# Nanobody variants against a YruB-family glutaredoxin-like protein

The target was a bacterial glutaredoxin-like protein of the YruB family.

Target sequence: MEKVVVYSSDTCPYCVAAKDFLKENKVDFVEKNVTTDTEARNELIEKGYRGVPVIVVGDEEIVGFDKPRLESLLNL

Starting nanobody, numbered sequentially rather than by an antibody scheme: QLQLVESGGGLVQAGGSLRLSCTASGSTFAMGWFRQGPGKEREFVAVIIVSSGSTYYVDSVKGRFTISRDNAKNTLYLQMNSLKSEDTAVYYCAAQQGQISFEAYWGKGTRVTVSS

This is the structural model for those sequences.
């Protein structure tokens, strides 16, 4: 199975939408919360991203909550 | 920069209804409502994605609360029906201006009190 990682924050409305979508589809994911986890924040910055959500599916990085692309990558 | 102004809070009896409003000073990508009850942490209530109109709700309000938006007025609404005492909280409007961001924008909150 593809590993799914969600970079998120405590106050990100779009992150909430993304996580809820994954939960509704019974997709397991690891949350990396950039509000409380400095290393997670630094990982995003080193990748060139300036915010959340960023969703990683296997080797693919999805900027924002791109529902059609998530559905395609997760065969949903 | 982006400013959010909430209104519509007040005192209402259980079973009643209330409509909250939040006017944004500029463009937004997603908007939502969060609330903080007495002695509790701030919790998610509802969110709307501006471009698609897609909405998501916390389970405890599904079927009772409706989030909506008037795009012409940059105004977010929360219609709260069948209110319960556990809905008592300060309700905060939140917004995200871009597809990704490290910071959300917050209003000052509007108080909702549901009496039994």
């Amino acid at each position: 199975m593809e590993k799914v990682v969600v970079y998120s924050s405590d106050t990100c409305p779009y992150c909430v939408a993304a996580k809820d979508f994954l939960k509704e589809n019974k997709v397991d994911f690891v949350e990396k919360n950039v509000t409380t986890d400095t290393e997670a924040r630094n990982e995003l910055i080193e990748k060139g991203y300036r915010g959340v959500p960023v969703i990683v599916v296997g080797d693919e990085e999805i900027v924002g909550f791109d529902k059609p692309r998530l559905e395609s990558l997760l065969n949903l | 920069q982006l400013q959010l102004v909430e209104s519509g809070g007040g005192l209402v009896q259980a079973g009643g209804s209330l409509r909250l409003s939040c006017t944004a000073s500029g463009s937004t990508f997603a908007m939502g409502w969060f609330r903080q009850g007495p002695g509790k942490e701030r919790e998610f209530v509802a969110v709307i994605i501006v471009s698609s109109g897609s909405t998501y709700y916390v389970d405890s309000v599904k079927g009772r609360f409706t989030i909506s938006r008037d795009n012409a007025k940059n105004t977010l609404y929360l219609q709260m029906n069948s209110l319960k005492s556990e809905d008592t909280a300060v309700y905060y409007c939140a917004a995200q201006q871009g597809q990704i961001s490290f910071e959300a924008y917050w209003g000052k909150g509007t108080r909702v009190t549901v009496s039994s």

All structures here were predicted, and every statement about binding was computed from them rather than measured.

1. The predicted binding call for S101V/F102W was a large gain over the starting design. Both positions lie in the nanobody's third binding loop, CDR3. Phe102 had rested against the target's Val34, Arg41, Ile45, Arg50 and Gly51. Trp102 kept these partners, reached Leu44 and formed a hydrogen bond to the Arg50 backbone. Val101 preserved the main-chain hydrogen bond that Ser101 had made with target Val52, although binder Gln96 lost its own bond to that residue. The larger indole may have filled the site better, and valine may have favored an extended backbone, but their contributions were not separated. This variant became the template, the design on which further substitutions were made.

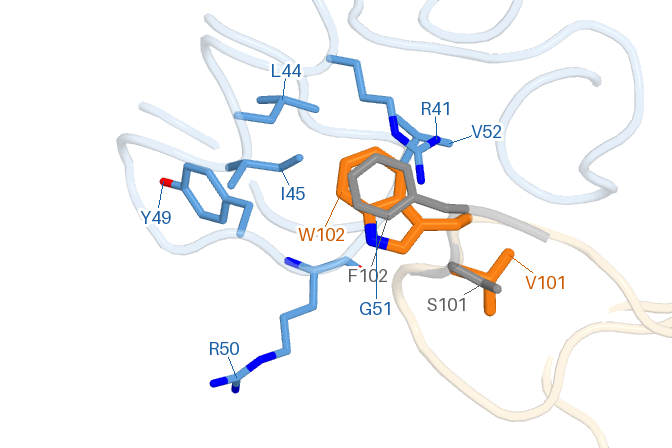
S101V/F102W beside target Arg41, Leu44, Ile45, Arg50 and Val52, with old side chains in gray, new ones in orange and target residues in blue. Here and below, any dashes link polar atoms that lie close in one sampled model; the text follows the consensus of the predictions, so the two can differ.

2. Adding A30I/V101S to the template was expected to make binding weaker. In the first binding loop, CDR1, Ala30 had touched target Tyr14, and Ile30 also reached Pro13. Ser101 still made the backbone bond to target Val52, while binder Val47 exchanged its contact with target Val16 for one with Ala17. These contacts did not clearly explain the loss, though serine may have held the loop less firmly than valine. Neither substitution was kept.

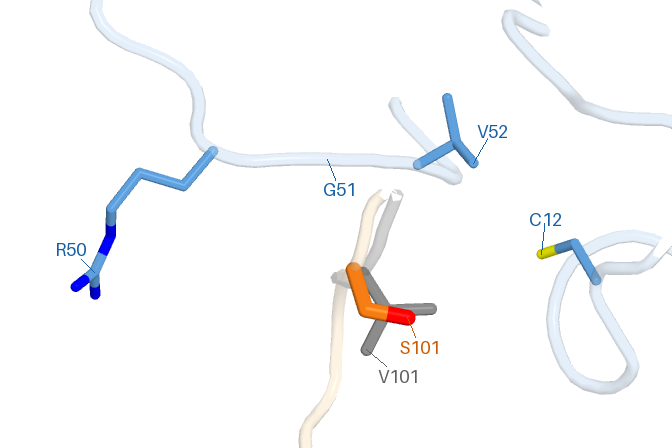
V101S with target Cys12, Arg50, Gly51 and Val52.

3. Modelled affinity after Q99P/W102F stood below that of the template. CDR3 position 99 only grazed the target as either glutamine or proline. Phe102 occupied the tryptophan's site but lacked its contact with target Val34 and its hydrogen bond to Arg50, and binder Phe29 came away from target Tyr14. Either the smaller ring, which has no hydrogen-bond donor, or proline's restricted backbone could have been responsible. The template was retained.

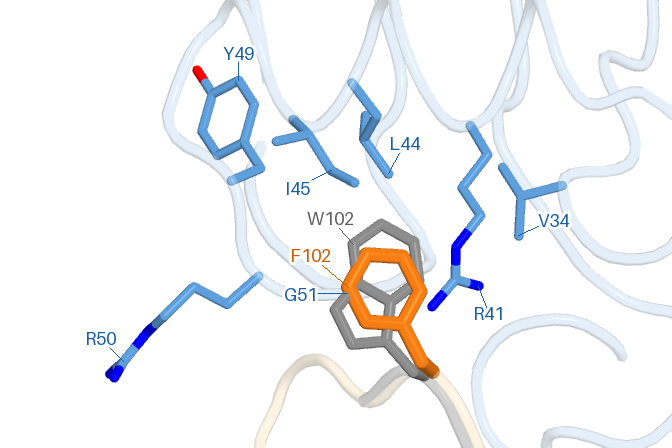
W102F among target Val34, Arg41, Leu44, Ile45 and Arg50.

4. In our computational screen, I100Y/A104L was predicted to weaken binding greatly. Ile100 had lain along the target loop from Arg50 to Pro53 and against strand residue Val63, whereas Ala104, further along CDR3, had only brushed target Thr11 and Pro13. The variant could not be placed reliably, so its contacts were unknown. Both substitutions added bulk, making crowding a plausible cause, and both were dropped.

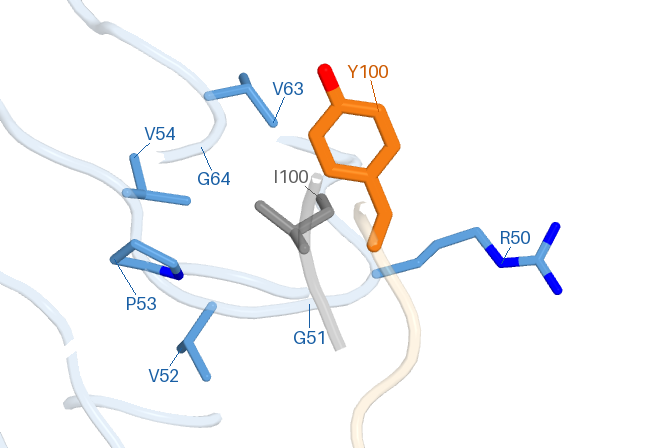
I100Y with target Arg50, Gly51, Val52, Pro53 and Val63.

5. The computed call for A94W/W102N was a large loss of binding. Ala94, at the base of CDR3, had made only marginal contact with target Pro13, while Trp102 had covered a broad patch including target Leu44 and Ile45. No dependable model of the complex emerged. A small, polar asparagine probably could not replace the indole's packing, and tryptophan may not have fitted at position 94. The template was unchanged.

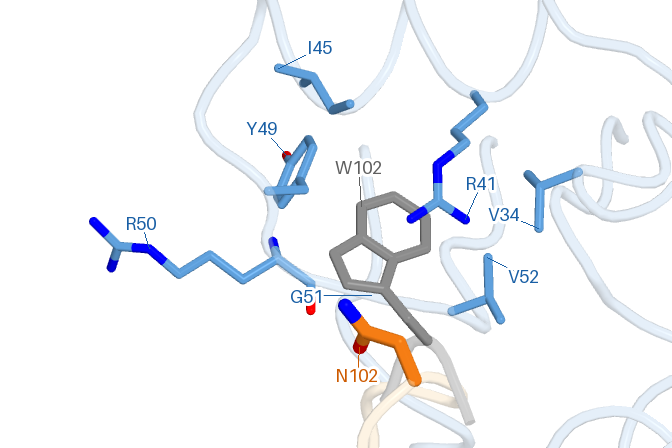
W102N laid onto the template's pose, near target Val34, Arg41, Ile45 and Arg50.

6. Introducing I100F/W102F was expected to make binding much weaker. The pair replaced the branched side chain against target Pro53 and Val63 with a ring and removed the indole that had bonded to the Arg50 backbone. The binding orientation was uncertain, leaving no new contacts to interpret. Together with variant 4, this suggested that position 100 accommodated aromatic rings poorly, although neither tested that alone. The pair was discarded.

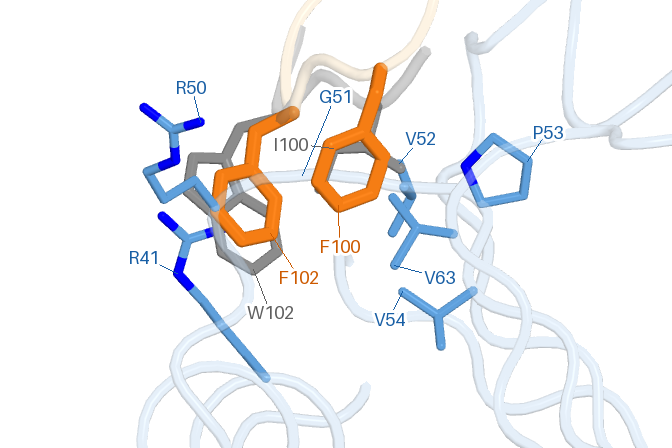
I100F/W102F with target Arg41, Arg50, Val52, Pro53 and Val63.

7. Predicted affinity after Y56W fell below the template's. Tyr56, at the end of the second binding loop, CDR2, had contacted Ala17, Asp20 and Phe21 on a target helix, as well as Phe65. Trp56 retained only Ala17 and Phe65, and binder Val47 lost its contact with target Val16. The bigger ring thus touched less of the helix, which suggested that tyrosine's shape suited this surface better. Tyr56 stayed.

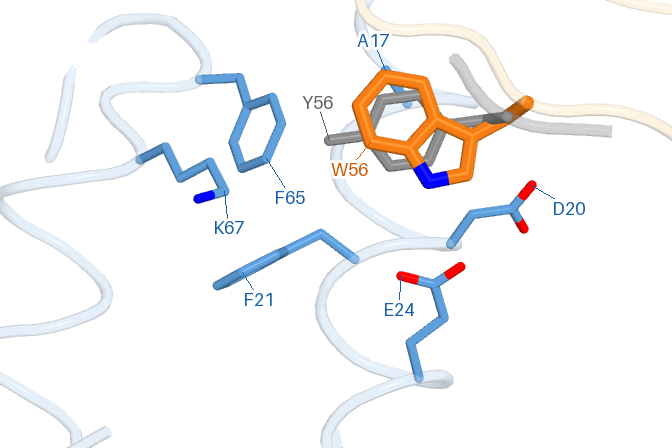
Y56W beside target Ala17, Asp20, Phe21 and Phe65.

8. V47I/I100H was predicted to weaken binding substantially. Binder Val47, just before CDR2, had packed against target Pro13 and Val16, but Ile47 merely skimmed Pro13 and Ala17. His100 gained a contact with target Tyr49 and a hydrogen bond to the Gly51 backbone while losing Pro53. The new polar bond apparently did not make up for poorer nonpolar packing at one or both positions. Neither substitution was carried forward.

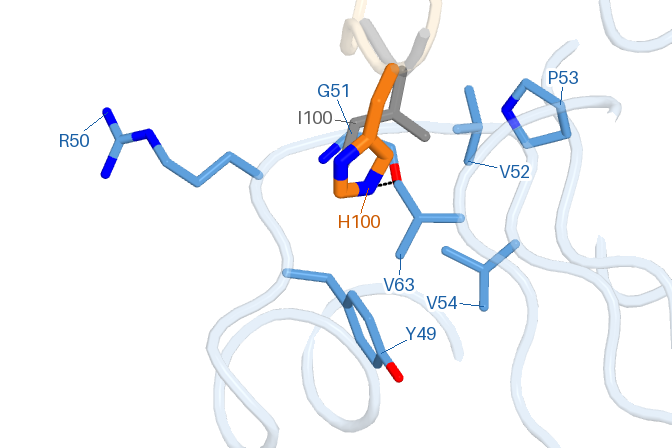
I100H with target Tyr49, Gly51, Val52, Pro53 and Val63.

9. For M31D, the predicted binding call was a large loss. Met31, just after CDR1, had scarcely touched target Pro13, and the variant had no trustworthy placement on the target. So slight a contact could hardly account for the result. This methionine usually points into a nanobody's core, so a buried charge may have disturbed the fold supporting the loops. Met31 was retained.

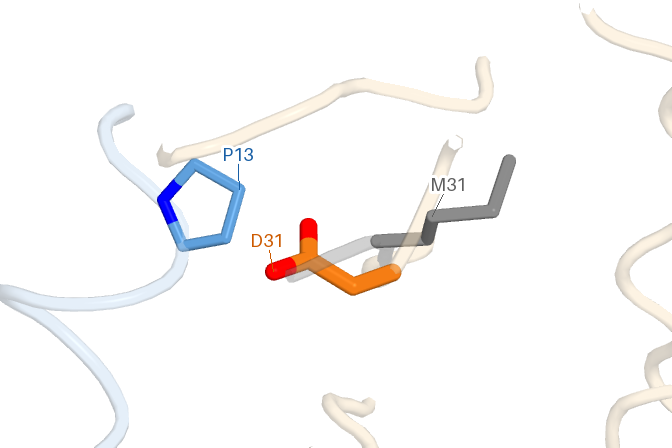
M31D laid onto the template's pose, with target Pro13.

10. With S54Y/V101I added, binding was expected to be weaker. Ser54 in CDR2 had been just within reach of target Lys67, and Tyr54 found no consistent partner. Ile101 kept the main-chain bond to target Val52. Elsewhere, binder Val47 and Tyr56 lost their respective contacts with target Val16 and Ala17. The extra bulk seemed to add no useful packing and may have shifted the binder on the helix. The template stood.

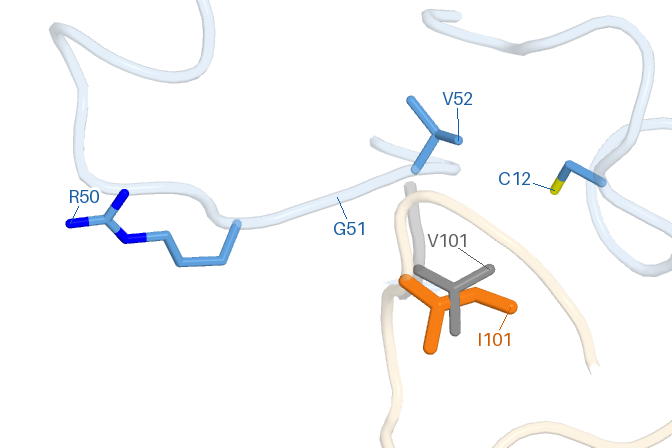
V101I near target Cys12, Arg50, Gly51 and Val52.

11. Computed affinity after A30I/I100T stood above that of the template. As in variant 2, Ile30 reached target Pro13 as well as Tyr14. Thr100 gave up target Arg50 but kept Gly51, Val52, Pro53 and Val63, plausibly because it is compact and branched like isoleucine. The backbone of binder Phe29 gained a hydrogen bond to Tyr14, and binder Phe34 and Ile49 picked up target Pro13 and Phe65, respectively. A30I had now appeared in both a loss and a gain, so it could not be credited alone. This variant became the template.

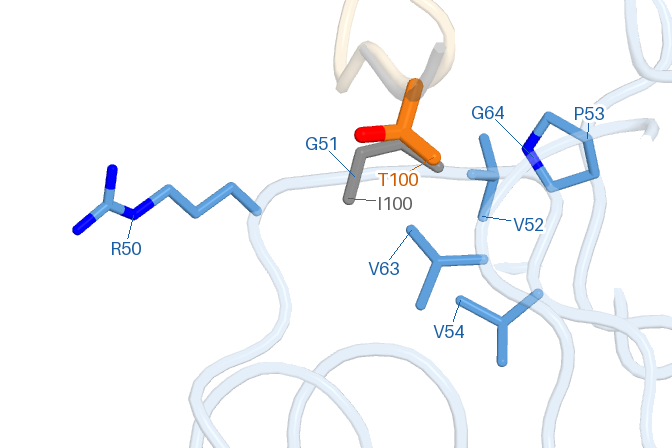
I100T beside target Arg50, Gly51, Val52, Pro53 and Val63.

12. In the screen, G98S/T100R was predicted to weaken binding sharply. Gly98 in CDR3 had lightly touched target Tyr14, and Thr100 had sat against the Gly51 to Pro53 stretch. The variant gave no reliable bound arrangement. A long, charged arginine may have fitted poorly there, in keeping with the other large residues tried at position 100, or the loop may have needed glycine's flexibility. Both substitutions were set aside.

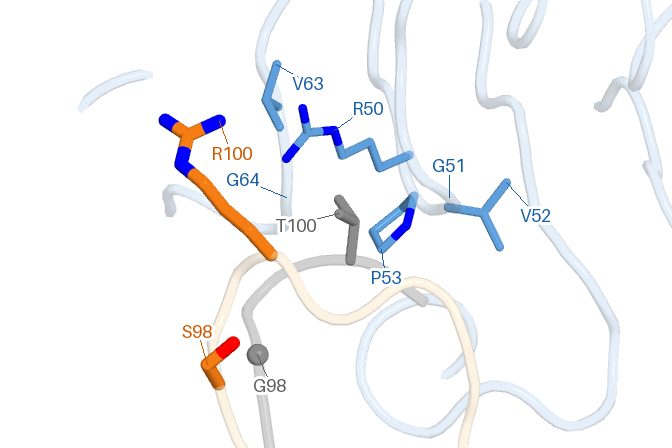
G98S/T100R laid onto the template's pose, with target Arg50, Val52, Pro53 and Val63.

13. The modelled binding call for Q99P alone was a large loss. Like glutamine, proline made only glancing contacts, here with target Tyr14, Val52, Pro53 and Gly64. The larger changes lay elsewhere: binder Phe29 lost its hydrogen bond to Tyr14, and binder Phe34 and Val47 parted from target Thr11 and Val16, respectively. Proline may have reshaped CDR3 and altered how the whole binder sat, which could also have contributed in variant 3. Gln99 was kept.

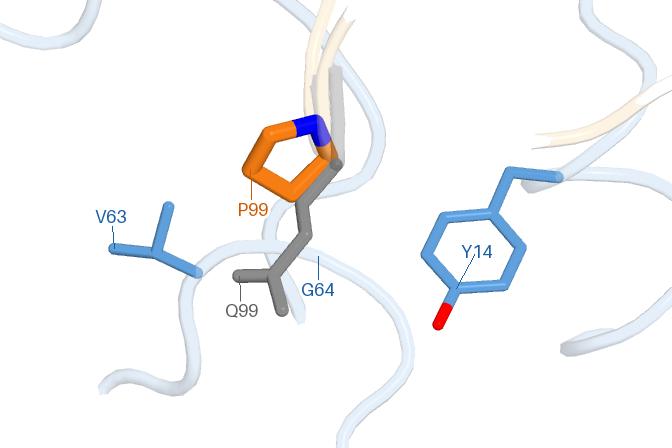
Q99P with target Tyr14, Val63 and Gly64.

14. Adding F29L to the template was expected to make binding much tighter. Leu29 in CDR1 packed against target Tyr14 as Phe29 had, but without the backbone hydrogen bond, so the contacts did not explain the gain. A smaller, more adaptable aliphatic side chain may have settled more comfortably against the tyrosine ring. This variant became the template.

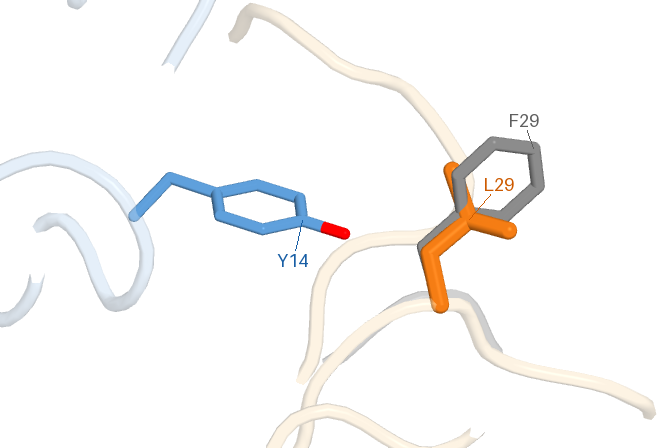
F29L beside target Tyr14.

15. Predicted affinity after L29F/Q96R lay far below the template's. Leu29 had contacted target Tyr14, while Gln96 in CDR3 had packed against Pro13 and Tyr14 and hydrogen-bonded to the Tyr14 backbone. The variant's position on the target could not be established. Restoring phenylalanine reversed the preceding favorable substitution, and arginine may also have been too long for the glutamine's site, although its share was unknown. The template was retained.

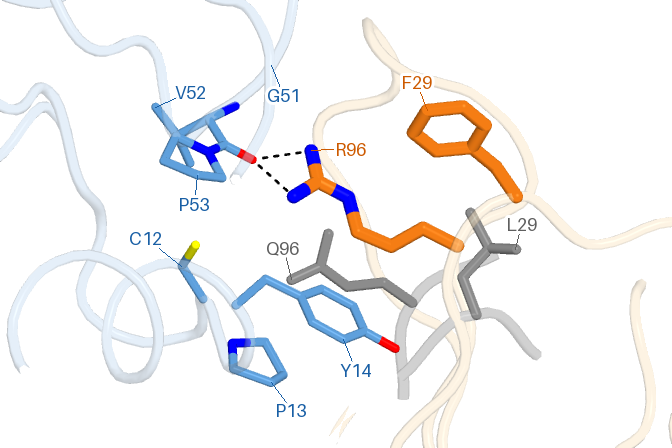
L29F/Q96R near target Cys12, Pro13, Tyr14 and Val52.

16. Y56R/A104G was predicted to weaken binding markedly. Arg56 kept the tyrosine's contacts with target Ala17, Asp20 and Phe21 and formed salt bridges with Asp20 and Glu24, but it lost Phe65. Gly104 lacked the methyl group that had touched target Pro13. Binder Val47 also left target Val16 and Ala17, and binder Ile49 left Phe65. The charge pairs, probably exposed to water, appeared not to compensate for the lost packing. Neither substitution was kept.

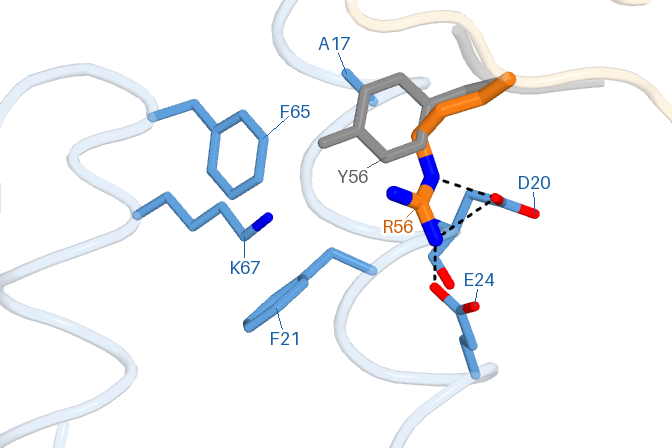
Y56R with target Ala17, Asp20, Phe21, Glu24 and Phe65.

The best design overall was variant 14, which carried F29L/A30I/I100T/S101V/F102W. Its interface was modelled with confidence, and its predicted binding was far stronger than that of the starting nanobody.

Final sequence: QLQLVESGGGLVQAGGSLRLSCTASGSTLIMGWFRQGPGKEREFVAVIIVSSGSTYYVDSVKGRFTISRDNAKNTLYLQMNSLKSEDTAVYYCAAQQGQTVWEAYWGKGTRVTVSS

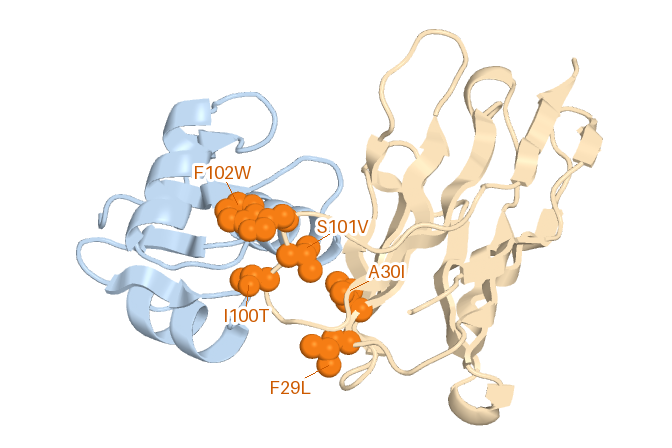
The whole final complex, with the target in pale blue, the binder in pale orange and the side chains of F29L/A30I/I100T/S101V/F102W as orange spheres.

On one side of the interface, the predictions favored a CDR3 running along the target's Arg50 to Pro53 loop. The preferred combination had a compact, branched threonine at binder position 100, valine at 101 with its backbone bonded to target Val52, and tryptophan at 102 spanning target Val34, Arg41, Leu44 and Ile45. These preferences all came from paired substitutions.

Along the target helix beginning at Pro13, they favored closely fitted, largely nonpolar packing. The binder's Leu29 and Ile30 covered Tyr14, with leucine clearly preferred to phenylalanine at 29, and its Gln96 bonded to the Tyr14 backbone. Binder Val47 met Pro13, Val16 and Ala17, and binder Tyr56 bridged the helix and target Phe65. The predictions argued against proline at 99, aspartate at 31 and tryptophan at 56, each tested alone. They also disfavored every variant with an aromatic residue or arginine at 100, and those that traded nonpolar packing for a new hydrogen bond or salt bridge.